Mutating an antibody Fv against a methylated-DNA-[protein]-cysteine S-methyltransferase DNA binding domain

A tyrosine, set beside a proline in a surface loop, was the landmark of the site. Around it lay further loops and short helical stretches rich in lysine, glutamate and asparagine. The target was a bacterial protein containing a methylated-DNA-[protein]-cysteine S-methyltransferase DNA binding domain, and the sequence used may cover only one domain. Every structure and every judgement of binding here came from computation, not measurement.

Target sequence: MSKFKDGVIKVVSKVPYGKVVSYGQVALYIGIPRAARQVGWTLNRMEGVENVPWWRVINNQGRISIKGSKYTAQDQRKLLIEEGVKVNDDLTLDIEKYRFVPNQNSLEKLGMDSIYLEMISTKIPYSKYFPKGRLAKLTKKVQK

Starting Fv: VH: QVQLQESGPGLVAPSQSLSITCTVSGFSLTDDVVNWVRQPPGKGLEWLGMINFKGITFYNSALKSRLSISKDNSKSQVFLKMNSLHTDDTARYYCARNDPGLIVYWGQGTTVTVSS VL: DIVLTQSPASLSASVGETVTITCRASGNIYEELAWYQQKQGKSPQLLVYYADNLLDGVPSRFSGSGSGTQYSLKINSLQPDDFGSYYCQHHGRTSTFGGGTKLEIK

A model of the two together, with the target as the first chain:
Amino acid sequence: MSKFKDGVIKVVSKVPYGKVVSYGQVALYIGIPRAARQVGWTLNRMEGVENVPWWRVINNQGRISIKGSKYTAQDQRKLLIEEGVKVNDDLTLDIEKYRFVPNQNSLEKLGMDSIYLEMISTKIPYSKYFPKGRLAKLTKKVQK
Amino acid sequence: QVQLQESGPGLVAPSQSLSITCTVSGFSLTDDVVNWVRQPPGKGLEWLGMINFKGITFYNSALKSRLSISKDNSKSQVFLKMNSLHTDDTARYYCARNDPGLIVYWGQGTTVTVSS
Amino acid sequence: DIVLTQSPASLSASVGETVTITCRASGNIYEELAWYQQKQGKSPQLLVYYADNLLDGVPSRFSGSGSGTQYSLKINSLQPDDFGSYYCQHHGRTSTFGGGTKLEIK
């Protein structure tokens, strides 16, 4: 759990002002691509305790969906609007306009390893948000 | 195609107020953020403030008491107002679109000279 | 407010040289830093965003790097078209520019 929490902090802290990622992207970048719900619960426990931009994480459909949190969905909407992210009254936004996708250098700084890169080709939720060069190389290797 | 064009008074007397209009096309002010930046002759760039899609404004703290940014979405116009002008407010004034991921679009700028 | 200190303030270099311009922030800006080029009489043009992302169409001899409070723009194999002024910018809820670096080609 502490390594998972540290990974979540590391990834979410790299999401720039005015950009967002999905819970699935965070899970992908920490090396556990099926753990999107765990990311959500981990971030929920960080609100007001850790100095991490938790409000920059939303569901992959472009909706604010936080529950059972110190902060309301409207609090998250307000934080995003102050960063220049257009969030509609119904808590939706155009996620593709605001989506952060790290470049290869940023992924190297996140400490991804070759075993993980080999594994993600067989489990590809959110794989399109991985830099194409890495994904294409991994896909070719596994398809053999 | 995204375009921004500034229109201002050219020459203004000290202690008066400055009004500059930024007319935009190729994007909607209900979707994006617009910034104001100035550059005194021979000097560097200074951010003045911005207005987001909901009309929320943020200003350079050193100039905040003298600045007002507003917009008219239906006319595709953003307005900069600055009160109590000094001669060192002489500058080229730009509006620019802040795009999350691309900050590419600047107006040509309009020169404002503050002189008696 | 974050203060950006750019150095050097001016720089002369020959075609073919490699130059580096630095930008120091008064606090951690988490790679939220852009680099702009401004040629005489023109509007600024974005070169690099988020510290190390090169805008499409900018020559690959330009590169950005850095983290925390220390950032750099490097220009390899300097060309005559590269002369002008360079600015770093941090933006967040409020924004700030560095003081600029004037690059003169010998």
């Amino acid at each position: 759990m502490s390594k998972f929490k540290d990974g979540v902090i590391k990834v979410v802290s790299k999401v720039p002002y005015g950009k967002v990622v999905s819970y699935g992207q965070v899970a992908l970048y920490i090396g556990i691509p099926r753990a999107a719900r765990q990311v959500g619960w981990t971030l929920n426990r960080m609100e007001g305790v850790e100095n991490v931009p938790w409000w920059r994480v939303i569901n992959n459909q472009g909706r604010i969906s936080i529950k059972g949190s110190k902060y309301t969905a409207q609090d998250q909407r307000k934080l995003l609007i102050e960063e220049g992210v257009k969030v509609n009254d119904d808590l939706t936004l155009d996620i593709e306009k605001y989506r952060f996708v790290p470049n290869q250098n940023s992924l190297e700084k996140l400490g991804m390893d070759s075993i993980y890169l080999e594994m993600i080709s067989t489990k590809i939720p959110y794989s399109k948000y991985f830099p194409k060069g890495r994904l294409a190389k991994l896909t070719k290797k596994v398809q053999k | 195609q995204v375009q921004l064009q500034e229109s201002g008074p050219g020459l203004v007397a000290p202690s008066q107020s400055l009004s500059i209009t930024c007319t935009v096309s190729g994007f909607s002010l209900t979707d994006d953020v617009v910034n104001w930046v100035r550059q005194p002759p021979g000097k560097g760039l200074e951010w003045l403030g911005m207005i987001n899609f909901k009309g929320i404004t943020f200003y350079n703290s050193a100039l905040k008491s003298r600045l007002s940014i507003s917009k008219d979405n239906s006319k595709s116009q953003v307005f900069l107002k600055m009160n109590s002008l000094h001669t060192d407010d002489t500058a080229r004034y730009y509006c620019a679109r802040n795009d999350p991921g691309l900050i590419v679009y600047w107006g040509q700028g309009t020169t404002v000279t503050v002189s008696s | 407010d974050i203060v950006l200190t750019q150095s050097p303030a001016s720089l002369s270099a020959s075609v073919g040289e490699t130059v580096t311009i630095t930008c120091r922030a008064s606090g951690n800006i988490y790679e939220e830093l852009a680099w702009y080029q401004q040629k005489q009489g023109k509007s600024p043009q974005l070169l690099v965003y988020y510290a190390d992302n090169l805008l499409d169409g900018v020559p690959s001899r330009f590169s950005g790097s850095g983290s925390g409070t220390q950032y750099s723009l490097k220009i390899n194999s300097l060309q005559p078209d590269d002369f002008g002024s360079y600015y770093c910018q941090h933006h967040g809820r409020t924004s700030t520019f560095g003081g600029g670096t004037k690059l003169e080609i010998k």

Binder residues carry H: for the heavy chain or L: for the light chain, and target residues have no prefix. Numbering is sequential along each chain and follows no antibody scheme.

At the start, the light chain faced the loop holding Pro16 and Tyr17 and also reached Lys14, Glu82 and Asn103. The heavy chain covered the stretch from Ile81 to Lys86, along with Lys97 and Tyr98. Each variant was built on the current lead, initially the starting Fv, and compared with it.

1. L:His91Met replaced a CDR-L3 histidine that had no stable contact with the target. With this mutation, affinity was predicted to rise, and the variant became the current lead. The methionine made no stable contact either. Elsewhere, L:Asn53 began to pack against Asn103, while H:Phe58 lost its contact with Glu82. A flexible, nonpolar side chain may have sat better among the binder's own loops, but the contacts did not explain the gain.

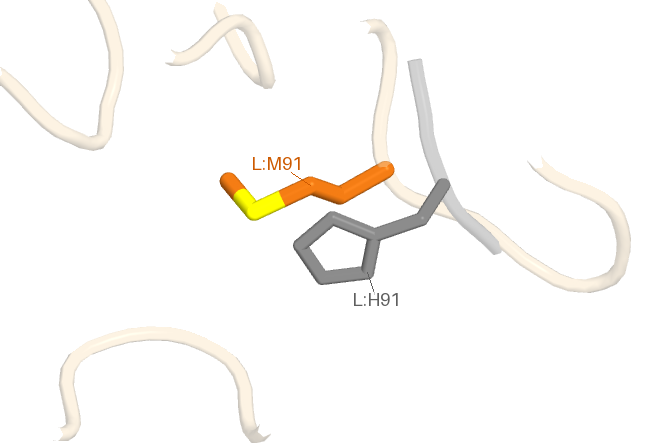
L:His91Met, with no target residue near enough to be drawn; in the close-ups the old side chain is gray, the new one orange and target residues blue. Dashes in these pictures mark polar contacts in a single prediction; a bond that most other predictions lack is treated as absent in the text.

2. H:Phe53Ile and L:Tyr50Gly were made together. The CDR-H2 phenylalanine had rested against Ile81, Val85 and Lys86, and the CDR-L2 tyrosine against Pro16 and Phe100. The computed verdict on binding was much worse, and the current lead was kept. The Fv could no longer be placed reliably on the target, so no new contacts could be read. Glycine leaves nothing to cover a nonpolar patch and also loosens the backbone, a plausible cause, though the two mutations could not be separated.

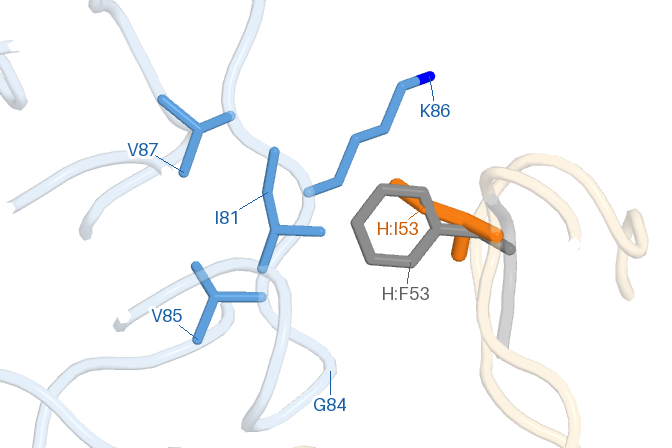
H:Phe53Ile, shown with target residues Ile81, Gly84, Val85, Lys86 and Val87.

3. L:Tyr30Arg and L:Gly92Asn changed a CDR-L1 tyrosine with no lasting target contact and a CDR-L3 glycine that only grazed Tyr17. For the binder carrying both, modelled association was favored over the current lead, and both were carried forward. L:Arg30 hydrogen-bonded to the backbone of Asn51, while L:Asn92 still only brushed Tyr17. In addition, L:Met91 now lay against Tyr17, and H:Phe58 returned to Glu82. Arginine's long reach suits an exposed backbone carbonyl and may have helped, but the credit belonged to the pair.

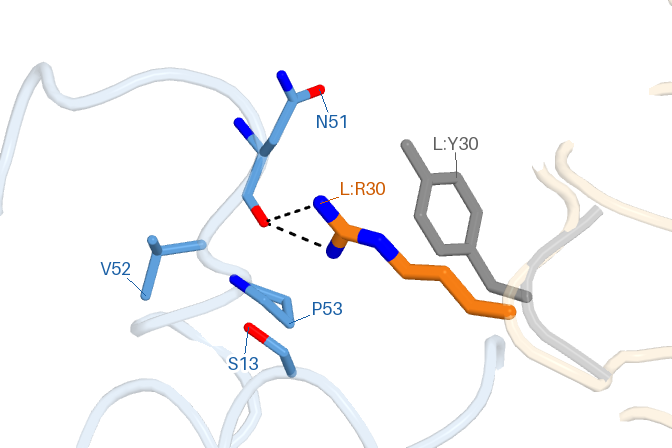
L:Tyr30Arg, shown with target residues Ser13, Asn51, Val52 and Pro53.

4. L:Arg93Thr replaced the CDR-L3 arginine that formed a salt bridge with Glu82, on a target helix. Affinity was expected to fall, and the mutation was dropped. The threonine hydrogen-bonded to Tyr17 and to the backbone of Glu82. New salt bridges joined H:Lys54 to Asp89 and L:Glu32 to Arg56, but H:Asn52 and H:Lys54 both let go of Ile81. The added polar contacts apparently did not make up for losing the charge pair at Glu82 and the hold on Ile81.

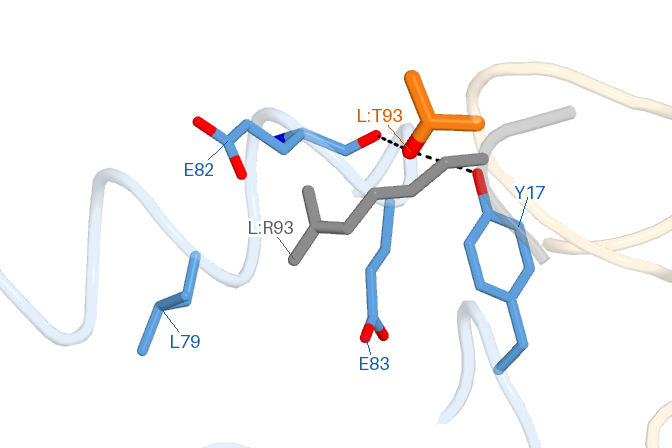
L:Arg93Thr, shown with target residues Tyr17, Leu79, Glu82 and Glu83.

5. L:Asp52Leu altered the CDR-L2 aspartate that hydrogen-bonded to Asn103 and Asn105. The predicted verdict was weaker binding, so the aspartate stayed. The leucine found no stable partner on the target. A carboxylate can accept hydrogen bonds from asparagine amides and a hydrocarbon side chain cannot, which probably accounted for the loss.

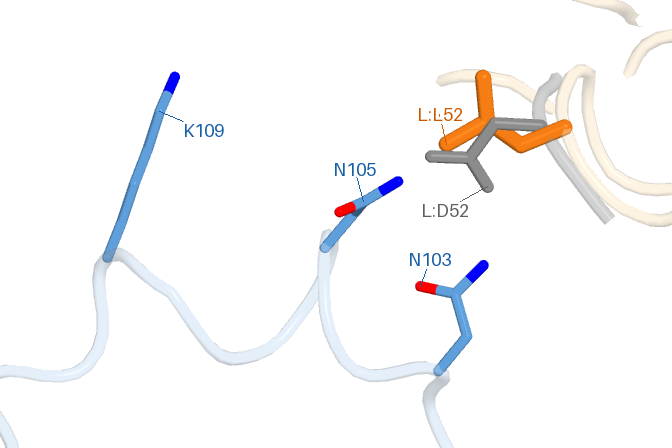
L:Asp52Leu, shown with target residues Asn103, Asn105 and Lys109.

6. H:Phe53Tyr added a hydroxyl to the CDR-H2 ring that lay against Ile81, Val85 and Lys86. The computed association was favored over the current lead, and this variant took its place. The tyrosine kept that packing and added a hydrogen bond to the backbone of Val87. A polar group may have suited the exposed backbone of this loop, although the comparison did not show that this particular bond was required.

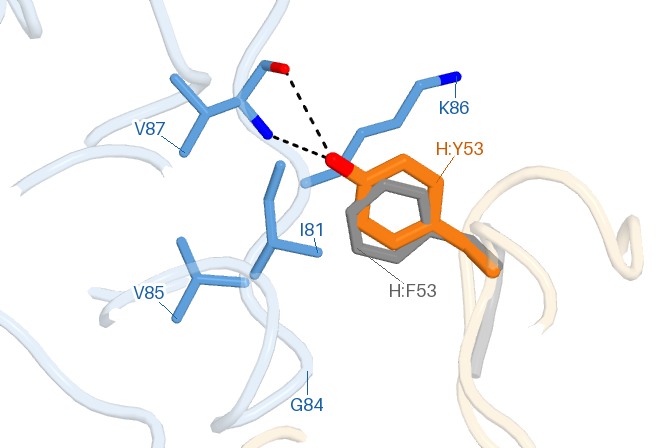
H:Phe53Tyr, shown with target residues Ile81, Gly84, Val85, Lys86 and Val87.

7. H:Asp31Phe replaced the CDR-H1 aspartate that formed a salt bridge with Lys86. Affinity was predicted to fall sharply, and the current lead was retained. The phenylalanine packed against Lys86, but the Fv shifted on the target. H:Thr30 lost its backbone hydrogen bond to Lys86, and H:Val33 came away from Gly84. A ring can lie along a lysine's hydrocarbon stem but cannot balance its charge, so the salt bridge had probably been holding the whole loop in position.

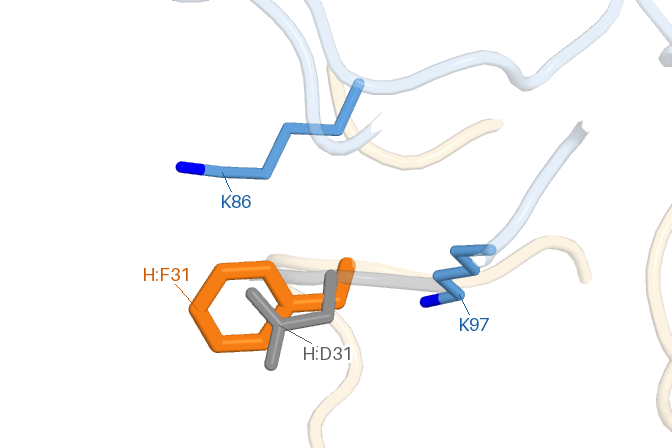
H:Asp31Phe, shown with target residues Lys86 and Lys97.

8. L:Asn92Asp put a negative charge on a CDR-L3 residue that, in the current lead, made a backbone hydrogen bond with Tyr17. The modelled verdict was steady binding, and the mutation was not adopted. The aspartate no longer made that bond and sat near the like charge of Glu83. Both changes looked unfavorable, so the contacts did not explain the level result. The position may simply have contributed little.

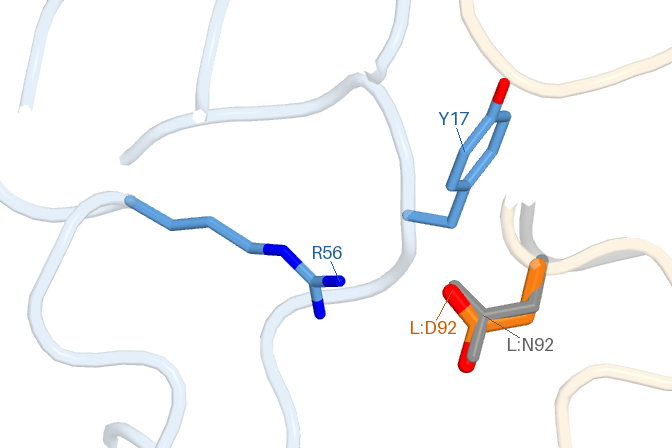
L:Asn92Asp, shown with target residues Tyr17 and Arg56.

9. H:Val33Pro changed the CDR-H1 valine that rested on Gly84. Predicted association was on par with the current lead, which stayed in place. The proline made only glancing contact with Gly84. Both side chains are compact and nonpolar, and close packing on this glycine seemed to matter little.

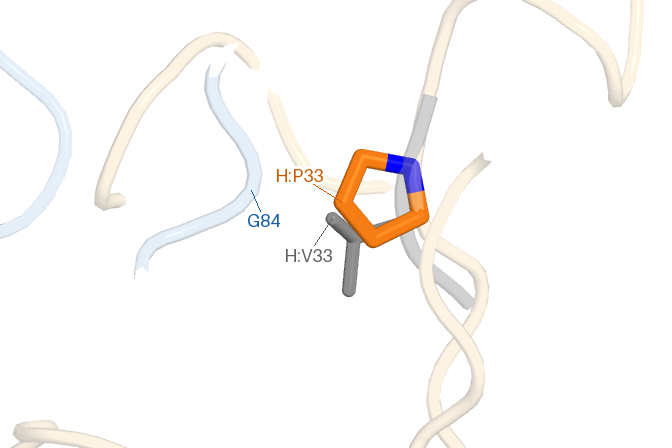
H:Val33Pro, shown with target residue Gly84.

10. H:Phe58Gly removed the CDR-H2 ring that lay against Glu82. Affinity was computed to fall, and the phenylalanine was kept. The glycine had no stable target contact. H:Tyr53 gained a hydrogen bond to the backbone of Val85 and L:Asn92 packed against Tyr17, but H:Val33 left Gly84, L:Met91 left Tyr17, and the salt bridge from L:Arg93 to Glu82 broke. Since variant 1 had improved while losing the ring's direct contact, the ring probably mattered more as a support for its surroundings.

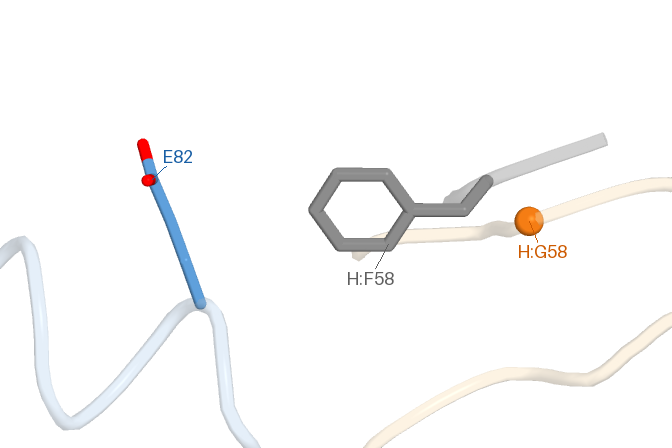
H:Phe58Gly, shown with target residue Glu82.

11. L:Asp52Pro again changed the aspartate bonded to Asn103 and Asn105. The verdict on predicted binding was worse, and the current lead stood. The proline made no lasting target contact, and a new salt bridge between L:Glu32 and Arg56 did not compensate. Leucine and proline differ in shape but both lack a polar side chain, which pointed to the missing hydrogen bonds as the shared cause.

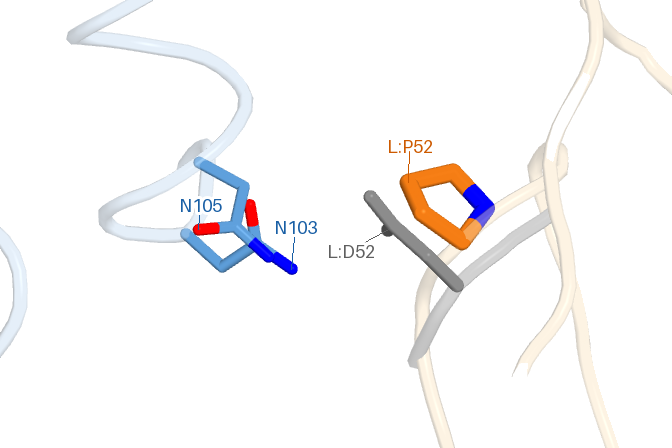
L:Asp52Pro, shown with target residues Asn103 and Asn105.

12. L:Tyr50Phe and L:Arg93Trp together changed the tyrosine lying on Pro16 and Phe100 and the arginine paired with Glu82. Modelled association was strongly disfavored relative to the current lead, and neither mutation was kept. L:Phe50 held the old packing and also touched Lys19. L:Trp93 lay against Tyr17, Glu82 and Glu83, and L:Asn92 packed against Tyr17. Placing an uncharged ring beside the glutamates cost the salt bridge, a likely cause in view of variant 4, but an effect of the missing tyrosine hydroxyl could not be excluded.

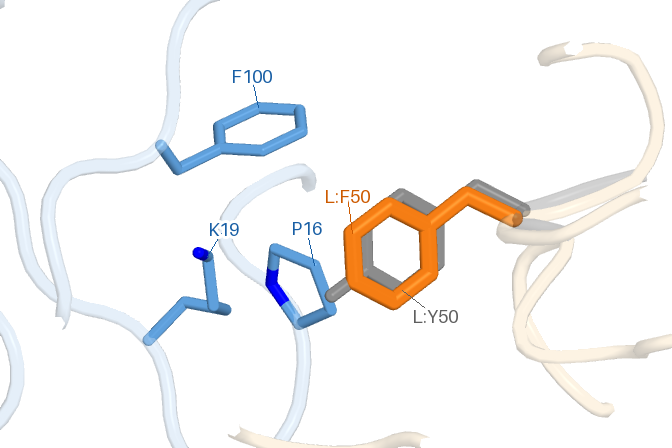
L:Tyr50Phe, shown with target residues Pro16, Lys19 and Phe100.

13. H:Tyr53Asp replaced the tyrosine that packed against Ile81, Val85 and Lys86 and bonded to the backbone of Val87. Affinity was predicted to hold steady, and the current lead was unchanged. The aspartate touched only Lys86, while neighboring H:Lys54 took over a hydrogen bond to the Val87 backbone. That exchange, or a negative charge near Lys86, may have offset the lost packing.

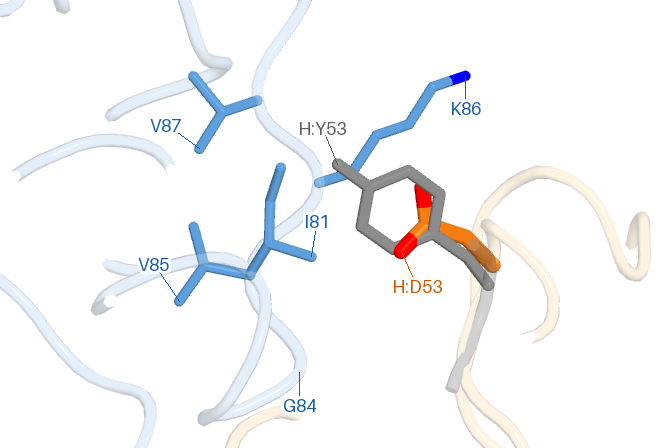
H:Tyr53Asp, shown with target residues Ile81, Gly84, Val85, Lys86 and Val87.

14. H:Tyr53Val put a small, branched side chain in place of the same tyrosine, with its contacts to Ile81, Val85, Lys86 and Val87. The computed verdict was steady binding, so the tyrosine remained. The valine packed only against Lys86, and H:Thr30 lost its backbone hydrogen bond to that residue. Nothing visible compensated, so neither the ring nor the Val87 bond appeared essential, and the gain in variant 6 was left partly unexplained. This tolerance also suggested, without proving it, that L:Tyr50Gly had done most of the damage in variant 2.

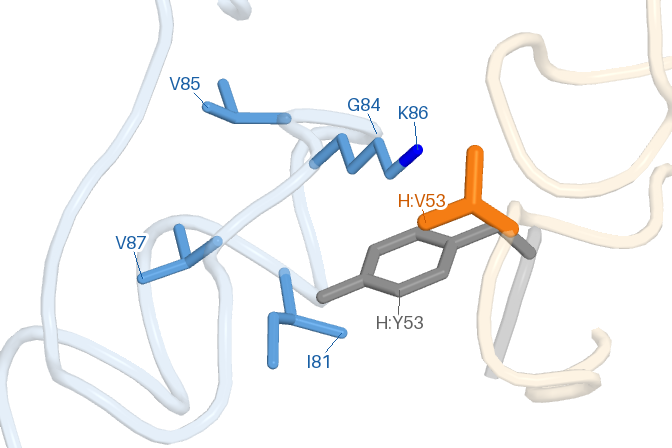
H:Tyr53Val, shown with target residues Ile81, Gly84, Val85, Lys86 and Val87.

The best design overall was variant 6, carrying L:His91Met, L:Tyr30Arg, L:Gly92Asn and H:Phe53Tyr. It was predicted to bind far better than the starting Fv, and its interface was modelled with confidence.

Final Fv: VH: QVQLQESGPGLVAPSQSLSITCTVSGFSLTDDVVNWVRQPPGKGLEWLGMINYKGITFYNSALKSRLSISKDNSKSQVFLKMNSLHTDDTARYYCARNDPGLIVYWGQGTTVTVSS VL: DIVLTQSPASLSASVGETVTITCRASGNIREELAWYQQKQGKSPQLLVYYADNLLDGVPSRFSGSGSGTQYSLKINSLQPDDFGSYYCQHMNRTSTFGGGTKLEIK

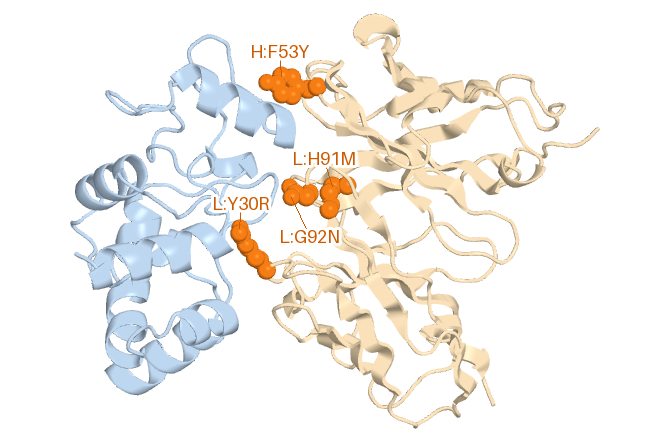
The whole final complex, with the target pale blue, the binder pale orange and side chains that differ from the start as orange spheres.

The predictions favored a binder that met this target's charged and polar groups with matching partners. The clearest cases were an acidic side chain at H:31 for Lys86, a long basic one at L:93 for Glu82, and a hydrogen-bond acceptor at L:52 for Asn103 and Asn105. They also favored a ring at H:58 beside Glu82 and, less certainly, tyrosine at L:50 over Pro16 and Phe100. Salt bridges from H:Asp32 to Lys97 and from L:Glu31 to Lys14 were present in both the starting and final designs but went untested.

The predicted gains came from methionine at L:91, the pairing of L:Arg30 with L:Asn92, and tyrosine at H:53. There was latitude at H:53 for aspartate or valine, at H:33 for proline and at L:92 for aspartate. The predictions argued against cutting interface rings back to glycine, and against trading a salt bridge or the bonds to the asparagines for uncharged or nonpolar side chains, even when new contacts appeared in return.